# A helical minibinder against a putative bacterial restriction endonuclease domain

The starting design is a 76-residue minibinder that lays two helices against its target, a bacterial protein containing a putative restriction endonuclease domain.

Starting design: MTKEYARRFDRLLRSLLRRIRRQKRELARRGSRRARLYYRLLSRMERRILRRREGQREEFEAQFGFPYYDFVNEGR

Target: MIRHRFSAEDFHRMAEAGILGEDDRVELIRGEVVELSPVGKRHMAALKRLMNALFPLQQAKKALLQVQDPLRLFPDTEPQPDLALLAYRDDFYRERVPEAKDALLVVEVAETSLDHDLQVKLPLYAQAGIPEVWVVDLVREKVHVFRKPQGEGYGEAQALEDGELSVLGLKVPVKEVLP

The two are predicted to dock like this:
Amino acid sequence: MIRHRFSAEDFHRMAEAGILGEDDRVELIRGEVVELSPVGKRHMAALKRLMNALFPLQQAKKALLQVQDPLRLFPDTEPQPDLALLAYRDDFYRERVPEAKDALLVVEVAETSLDHDLQVKLPLYAQAGIPEVWVVDLVREKVHVFRKPQGEGYGEAQALEDGELSVLGLKVPVKEVLP
Amino acid sequence: MTKEYARRFDRLLRSLLRRIRRQKRELARRGSRRARLYYRLLSRMERRILRRREGQREEFEAQFGFPYYDFVNEGR
């Protein structure tokens, strides 16, 4: 058997050794290093709005916000979601990369990356058991909400153009996260 | 740096190089835009590994006074 793919351990060793520099915006997907999509002004603004809207959960110690940092799903898969809500820990995950079991919500903001988010990352999140995923579609101005992971998909899916999103008892107007 | 560290680190770099080069050969057989983009990223990583390995050699020889490649190639 010829081995030519990377584990998450390989990925971190490459980062520590300077093989993956600070300016390399990359994630690990099924053993391959994948460049993240470029982010534009609309993407940056949407992410700030999400951070603002969800921050009360952190203030209440109901979750920790993780922004554009790795989330380990499998030994060879460690995406970098735009935002994740993690189970609250007093150590703020100082000693390890958060894992799928720590994630309460994953949010992807899609401007040019919708196909990658839906066709590549969403099945991985479902397979890893992430309980809820939001995909904020900036082009179509809607938020896709996926719940109840089942295999490589989610048993519940809806698309909201208005109204409210709900997570951990917090209600977030859709208009607040769509600039 | 210790001699044991240098041997283990060089083994890691060589392993990464082999895997990168195999993936590049596979990608070179594909014509898609995605394959070309990944090939370019892997090429950048390969160059960084080679530079890092050369830097390791320079530090080792300055510290220990004998050829780096003789030392790392005598082990496994």

Binder helix 1 runs along the target's N-terminal stretch, from Arg3 to Ala17. Helix 2 covers the target's Ile19 loop and the strand around Val33, and both helices reach target Phe6 and Met14. All structures and outcomes here come from computed models of the complex, not from measurements. Each trial mutates the template, meaning the best design so far, and is compared with it.

## The hydrophobic patch and its flanks

Problem 1. Binder Tyr38 rests against target Glu32 and Val33 and hydrogen-bonds to the Val33 backbone. Binder Met45 nestles among target Phe6, Met14, Ile19 and Leu20. What does Tyr38→Asp + Met45→Ser do?

Solution. The variant scores far below the template and has no reliable pose. Small polar side chains probably leave the hydrophobic surface uncovered, and aspartate may repel target Glu32, though neither mutation can be blamed individually.

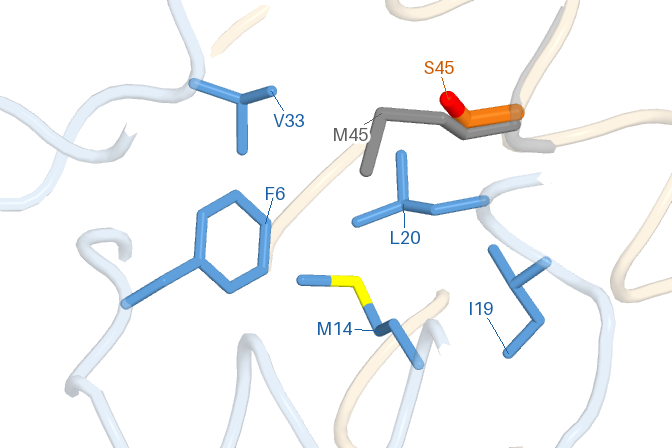
Met45→Ser overlaid on the template's pose, with the old side chain gray, the new one orange, and target Phe6, Met14, Ile19, Leu20 and Val33 blue. The close-ups each come from a single predicted structure, whose polar contacts are dashed; the description keeps to bonds found in a majority of the models.

Problem 2. Binder Glu26 only grazes target His4, as binder Arg52 does target Ala17. How does Glu26→Phe + Arg52→Met fare?

Solution. It underperforms in silico, and the binder's placement becomes uncertain. Such marginal positions may offer hydrophobic groups too little burial, but the contacts do not settle the cause.

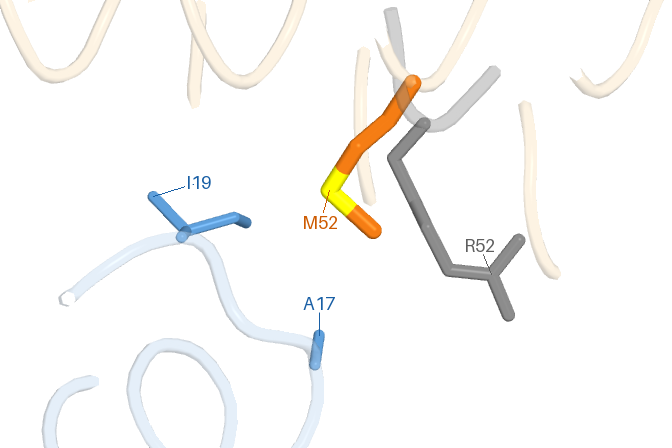
Arg52→Met beside target Ala17 and Ile19.

Problem 3. Binder Met45 sits on target Phe6, Met14, Ile19 and Leu20. What follows from Met45→Leu?

Solution. The variant scores about level with the template and is not kept. Leucine only brushes target Met14, Ile19 and Leu20, while binder Arg52 gains a hydrogen bond to the target Ala17 backbone, which may offset the looser packing.

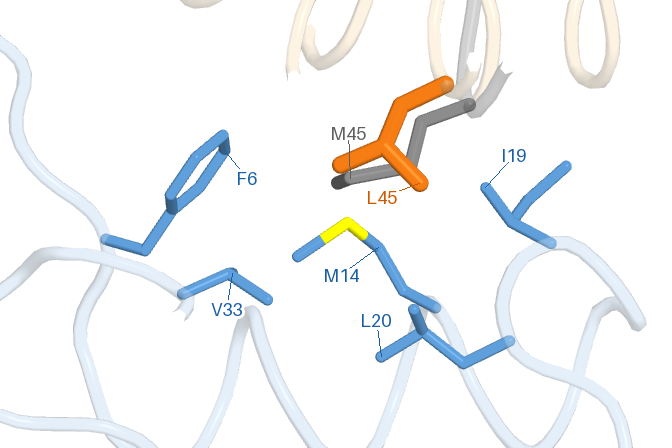
Met45→Leu among target Phe6, Met14, Ile19, Leu20 and Val33.

Problem 4. Binder Leu13 hardly reaches target Ile19. What is expected of Leu13→Val?

Solution. Predicted binding is essentially unchanged, and the template stays. Valine makes no lasting target contact. Binder Gln23 and Leu27 pick up target Ile2, and binder Met45 trades target Ile19 for Val33. Leu13 apparently contributes little.

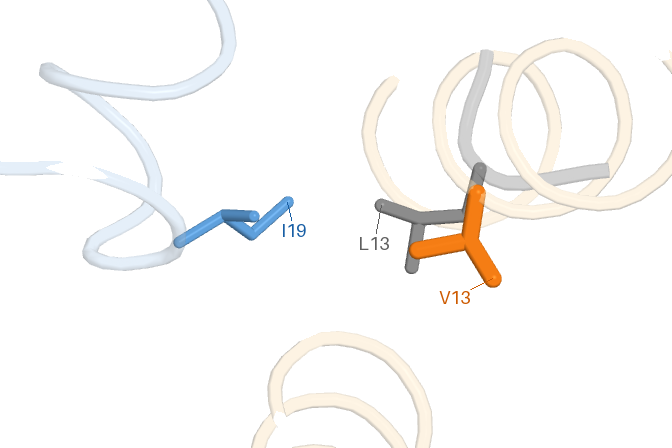
Leu13→Val near target Ile19.

Problem 5. Binder Ile20 lightly touches target Phe6, part of the patch beneath binder Met45. What happens with Ile20→Tyr + Met45→Ile?

Solution. The modelled interface deteriorates sharply, leaving no dependable pose. Tyrosine may crowd target Phe6, or β-branched isoleucine may fit where methionine and leucine do only with strain. The trial cannot separate these explanations.

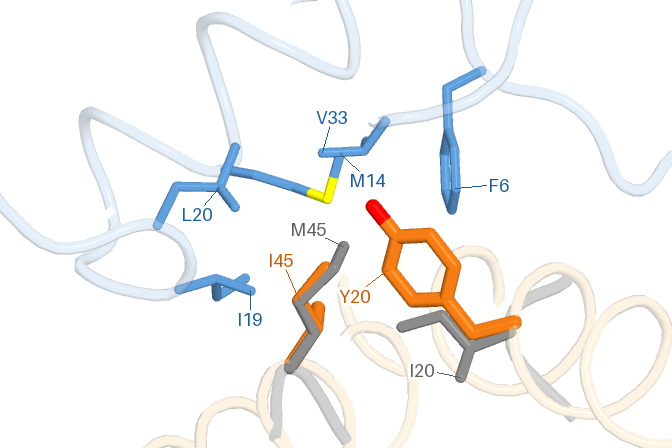
Ile20→Tyr + Met45→Ile overlaid on the template's pose, with target Phe6, Met14, Ile19, Leu20 and Val33.

## The polar margins

Problem 6. Binder Arg44 forms salt bridges with target Asp24 and Glu35. Binder Arg48 also pairs with Asp24, lies against target Ile19 and hydrogen-bonds to its backbone. What does Arg44→Tyr + Arg48→Gln do?

Solution. The pair is predicted to diminish binding greatly, and no trustworthy pose emerges. Both replacements can hydrogen-bond, but neither is positive, so the target's acidic patch probably loses its charge partners.

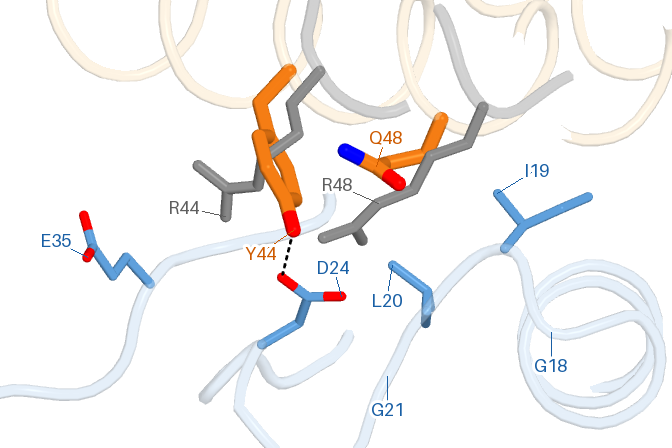
Arg44→Tyr + Arg48→Gln facing target Gly18 to Gly21, Asp24 and Glu35.

Problem 7. Binder Arg22 leans on target His4, and binder Leu42 skims target Phe6. How does Arg22→Lys + Leu42→Lys compare?

Solution. It performs about equally in silico and is not carried forward. Lys22 keeps the His4 contact. Lys42 hydrogen-bonds to the target Val33 backbone, while binder Tyr38 loses that bond and shifts from target Glu32 and Val33 to Val34. Binder Arg19 and Arg34 reach target Phe6 and His116, respectively. Gains and losses seem to cancel.

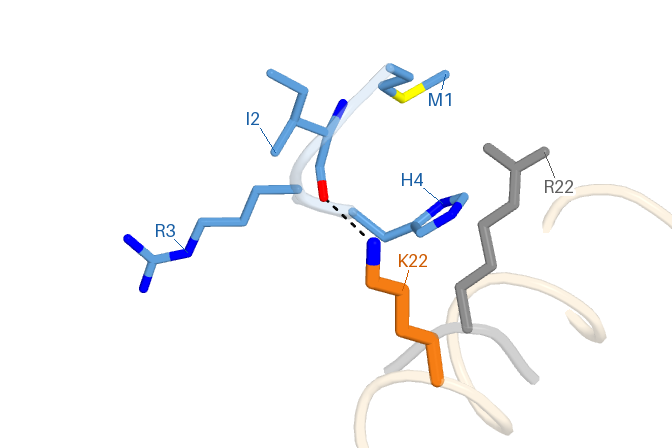
Arg22→Lys beside target Met1, Ile2, Arg3 and His4.

Problem 8. Binder Arg48 engages target Asp24 and both the side chain and backbone of Ile19. What is the effect of Arg48→Leu alone?

Solution. It is expected to hurt severely, and the binder cannot be placed with confidence. Leucine offers hydrophobic surface but neither a salt bridge nor a side-chain hydrogen bond. Together with trial 6, this suggests that the site needs arginine's reach and charged tip.

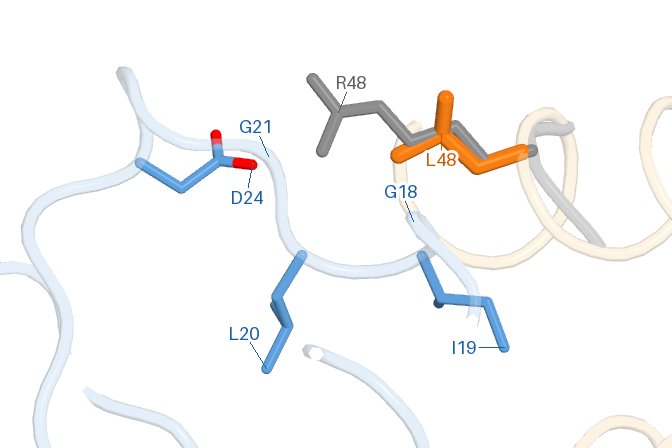
Arg48→Leu overlaid on the template's pose, with target Gly18 to Gly21 and Asp24.

## Around target Ala17 and Ile19

Problem 9. Binder Ile49 sits against target Ile19. What does Ile49→Ala do?

Solution. It scores far above the starting design and becomes the template. Alanine still contacts Ile19, so the contacts alone do not explain the gain. A smaller side chain may let helix 2 settle more comfortably, and alanine favors helices more than isoleucine does.

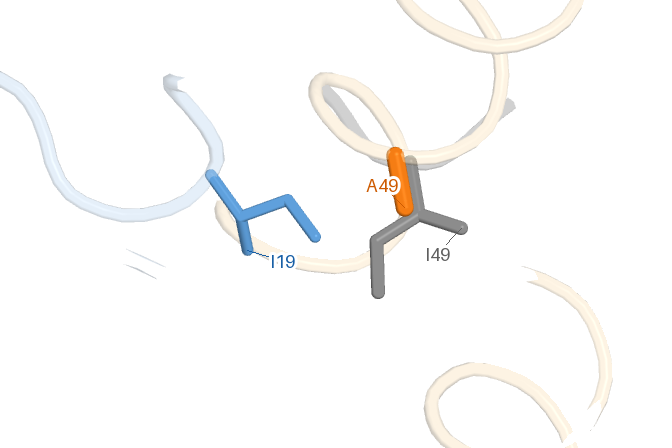
Ile49→Ala next to target Ile19.

Problem 10. Neither Arg8 nor Gly55 of the binder touches the target consistently. How does Arg8→Glu + Gly55→Arg fare?

Solution. The variant outperforms the template in silico, and both mutations are kept. Glu8 has no steady target partner, and Arg55 just brushes target Ala17. Replacing glycine may stabilize helix 2, or glutamate may suit the positive charge of target Arg13, but neither effect is isolated.

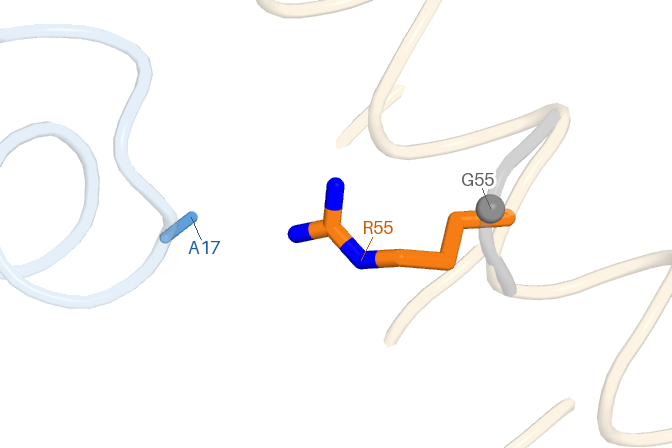
Gly55→Arg near target Ala17.

Problem 11. Binder Met45 still covers target Phe6, Met14, Ile19 and Leu20. What does Met45→Leu do on this template?

Solution. Predicted binding again hardly moves, so methionine stays. Leucine retains only target Ile19. Binder Leu16 loses target Phe6, and binder Arg19 loses its hydrogen bond to the target Arg5 backbone. New contacts may compensate: binder Gln23 meets Arg5, while binder Glu26 touches target Ile2 and hydrogen-bonds to the Arg3 backbone.

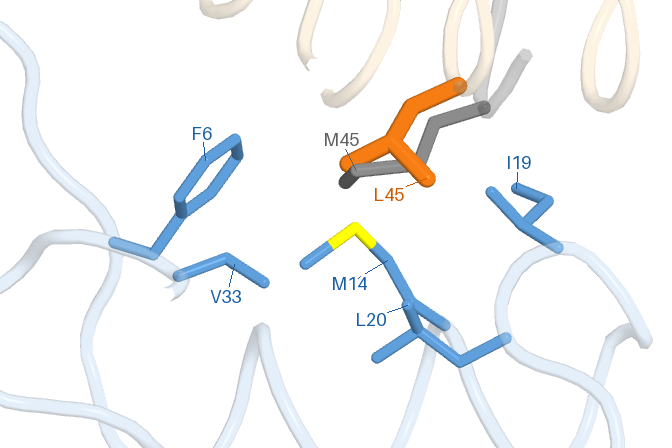
Met45→Leu with target Phe6, Met14, Ile19, Leu20 and Val33.

## Along the target's N-terminal stretch

Problem 12. Binder Arg19 touches target His4, hydrogen-bonds to the Arg5 backbone and pairs with Asp10. Binder Gln23 hydrogen-bonds to the target His4 backbone and lies against His4 and Phe6. What follows from Arg19→Lys + Gln23→Arg?

Solution. The modelled interface deteriorates, and the template stands. Lys19 preserves the arginine's contacts and adds target Phe6. Arg23 abandons the glutamine's contacts for a salt bridge with target Glu32, and binder Met45 loses Phe6. Position 23 looks the likelier cause, although it is not tested alone.

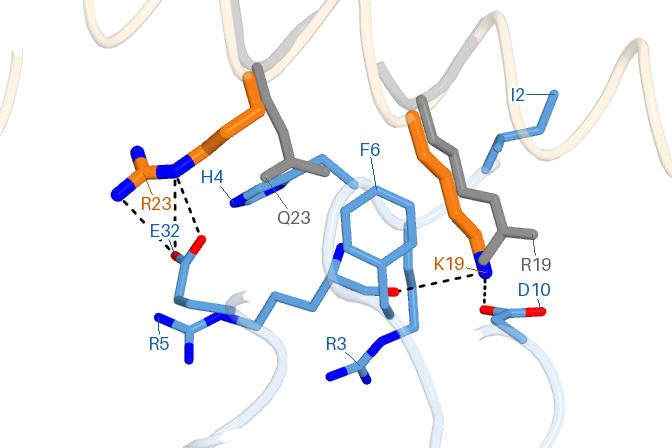
Arg19→Lys + Gln23→Arg with target Ile2 to Phe6, Asp10 and Glu32.

Problem 13. Binder Leu13 makes only glancing contact with target Ile19. What is expected of Leu13→Tyr?

Solution. The mutation is predicted to diminish binding and is dropped. Tyrosine lies on target Ala17 and Ile19 and hydrogen-bonds to the Ala17 backbone. Binder Arg22 and Glu26 also gain hydrogen bonds, to target His4 and the Arg3 backbone, but binder Phe9 loses Ala17. Since valine is tolerated here, the larger ring may displace a useful neighbor at a cost the added contacts do not repay.

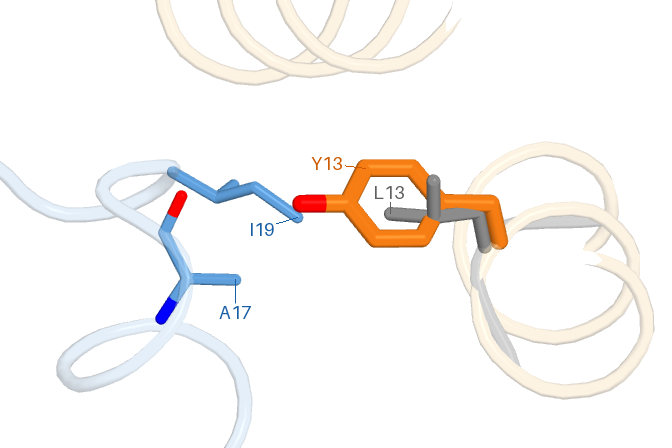
Leu13→Tyr beside target Ala17 and Ile19.

Problem 14. Binder Leu12 rests on target Arg13. What is expected of Leu12→Trp?

Solution. The mutation is predicted to boost binding and joins the template. Tryptophan spans target Arg13, Met14 and Ile19 and hydrogen-bonds to Asp10. Binder Glu8 now forms a salt bridge with Arg13, while binder Leu16 loses a contact with Asp10. The indole probably suits this mixed surface by combining a broad nonpolar face with an NH donor.

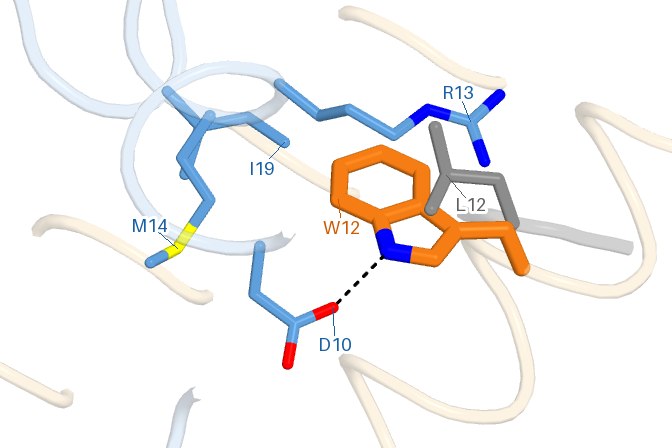
Leu12→Trp among target Asp10, Arg13, Met14 and Ile19.

Problem 15. Binder Arg55 just reaches target Ala17. What does Arg55→Met do?

Solution. It scores on a par with the template, which keeps arginine. Methionine finds no stable target contact, suggesting that the gain in trial 10 does not depend on a positive charge here.

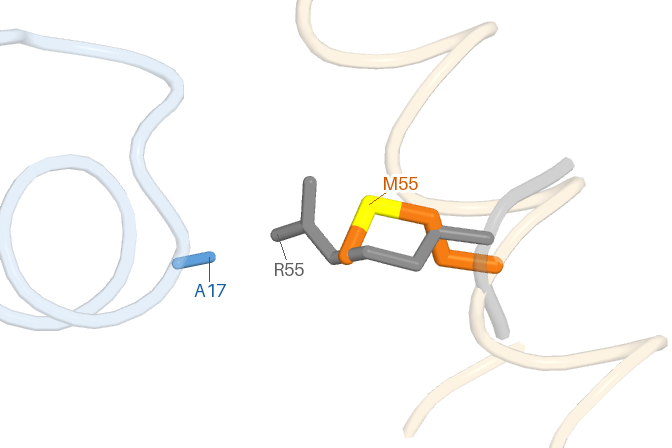
Arg55→Met near target Ala17.

## The whole interface

The best design comes from trial 14 and carries Arg8→Glu + Leu12→Trp + Ile49→Ala + Gly55→Arg. It scores far above the start, and its interface is predicted with confidence.

Final design: MTKEYAREFDRWLRSLLRRIRRQKRELARRGSRRARLYYRLLSRMERRALRRRERQREEFEAQFGFPYYDFVNEGR

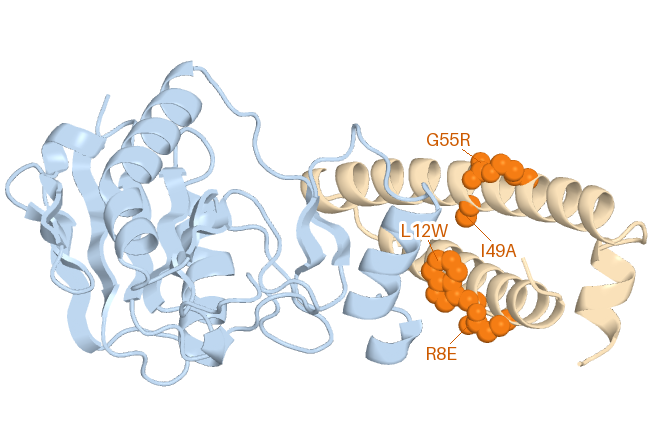
The final complex, with the target pale blue, the binder pale orange and side chains that differ from the start as orange spheres.

The predictions favor a hydrophobic center bordered by specific polar contacts. Binder Leu16 and Met45 cover target Phe6 and Met14, with leucine an acceptable substitute at position 45. On helix 2, Tyr38 and Leu41 meet target Val33, while Arg44 and Arg48 supply positive charge to the acidic patch around target Asp24. The evidence is clearest for arginine at 48 and a small alanine at 49.

On helix 1, the models favor tryptophan at 12, a positive side chain at 19 facing target Asp10, and glutamine at 23 to bond with the target backbone. Glu8 and replacement of Gly55 are supported only as a pair.

The predictions argue against tyrosine at binder position 13 and against removing the charge at 48. They also disfavor the paired changes that put small polar residues at 38 and 45, hydrophobic residues at 26 and 52, tyrosine at 20 with isoleucine at 45, or lysine at 19 with arginine at 23.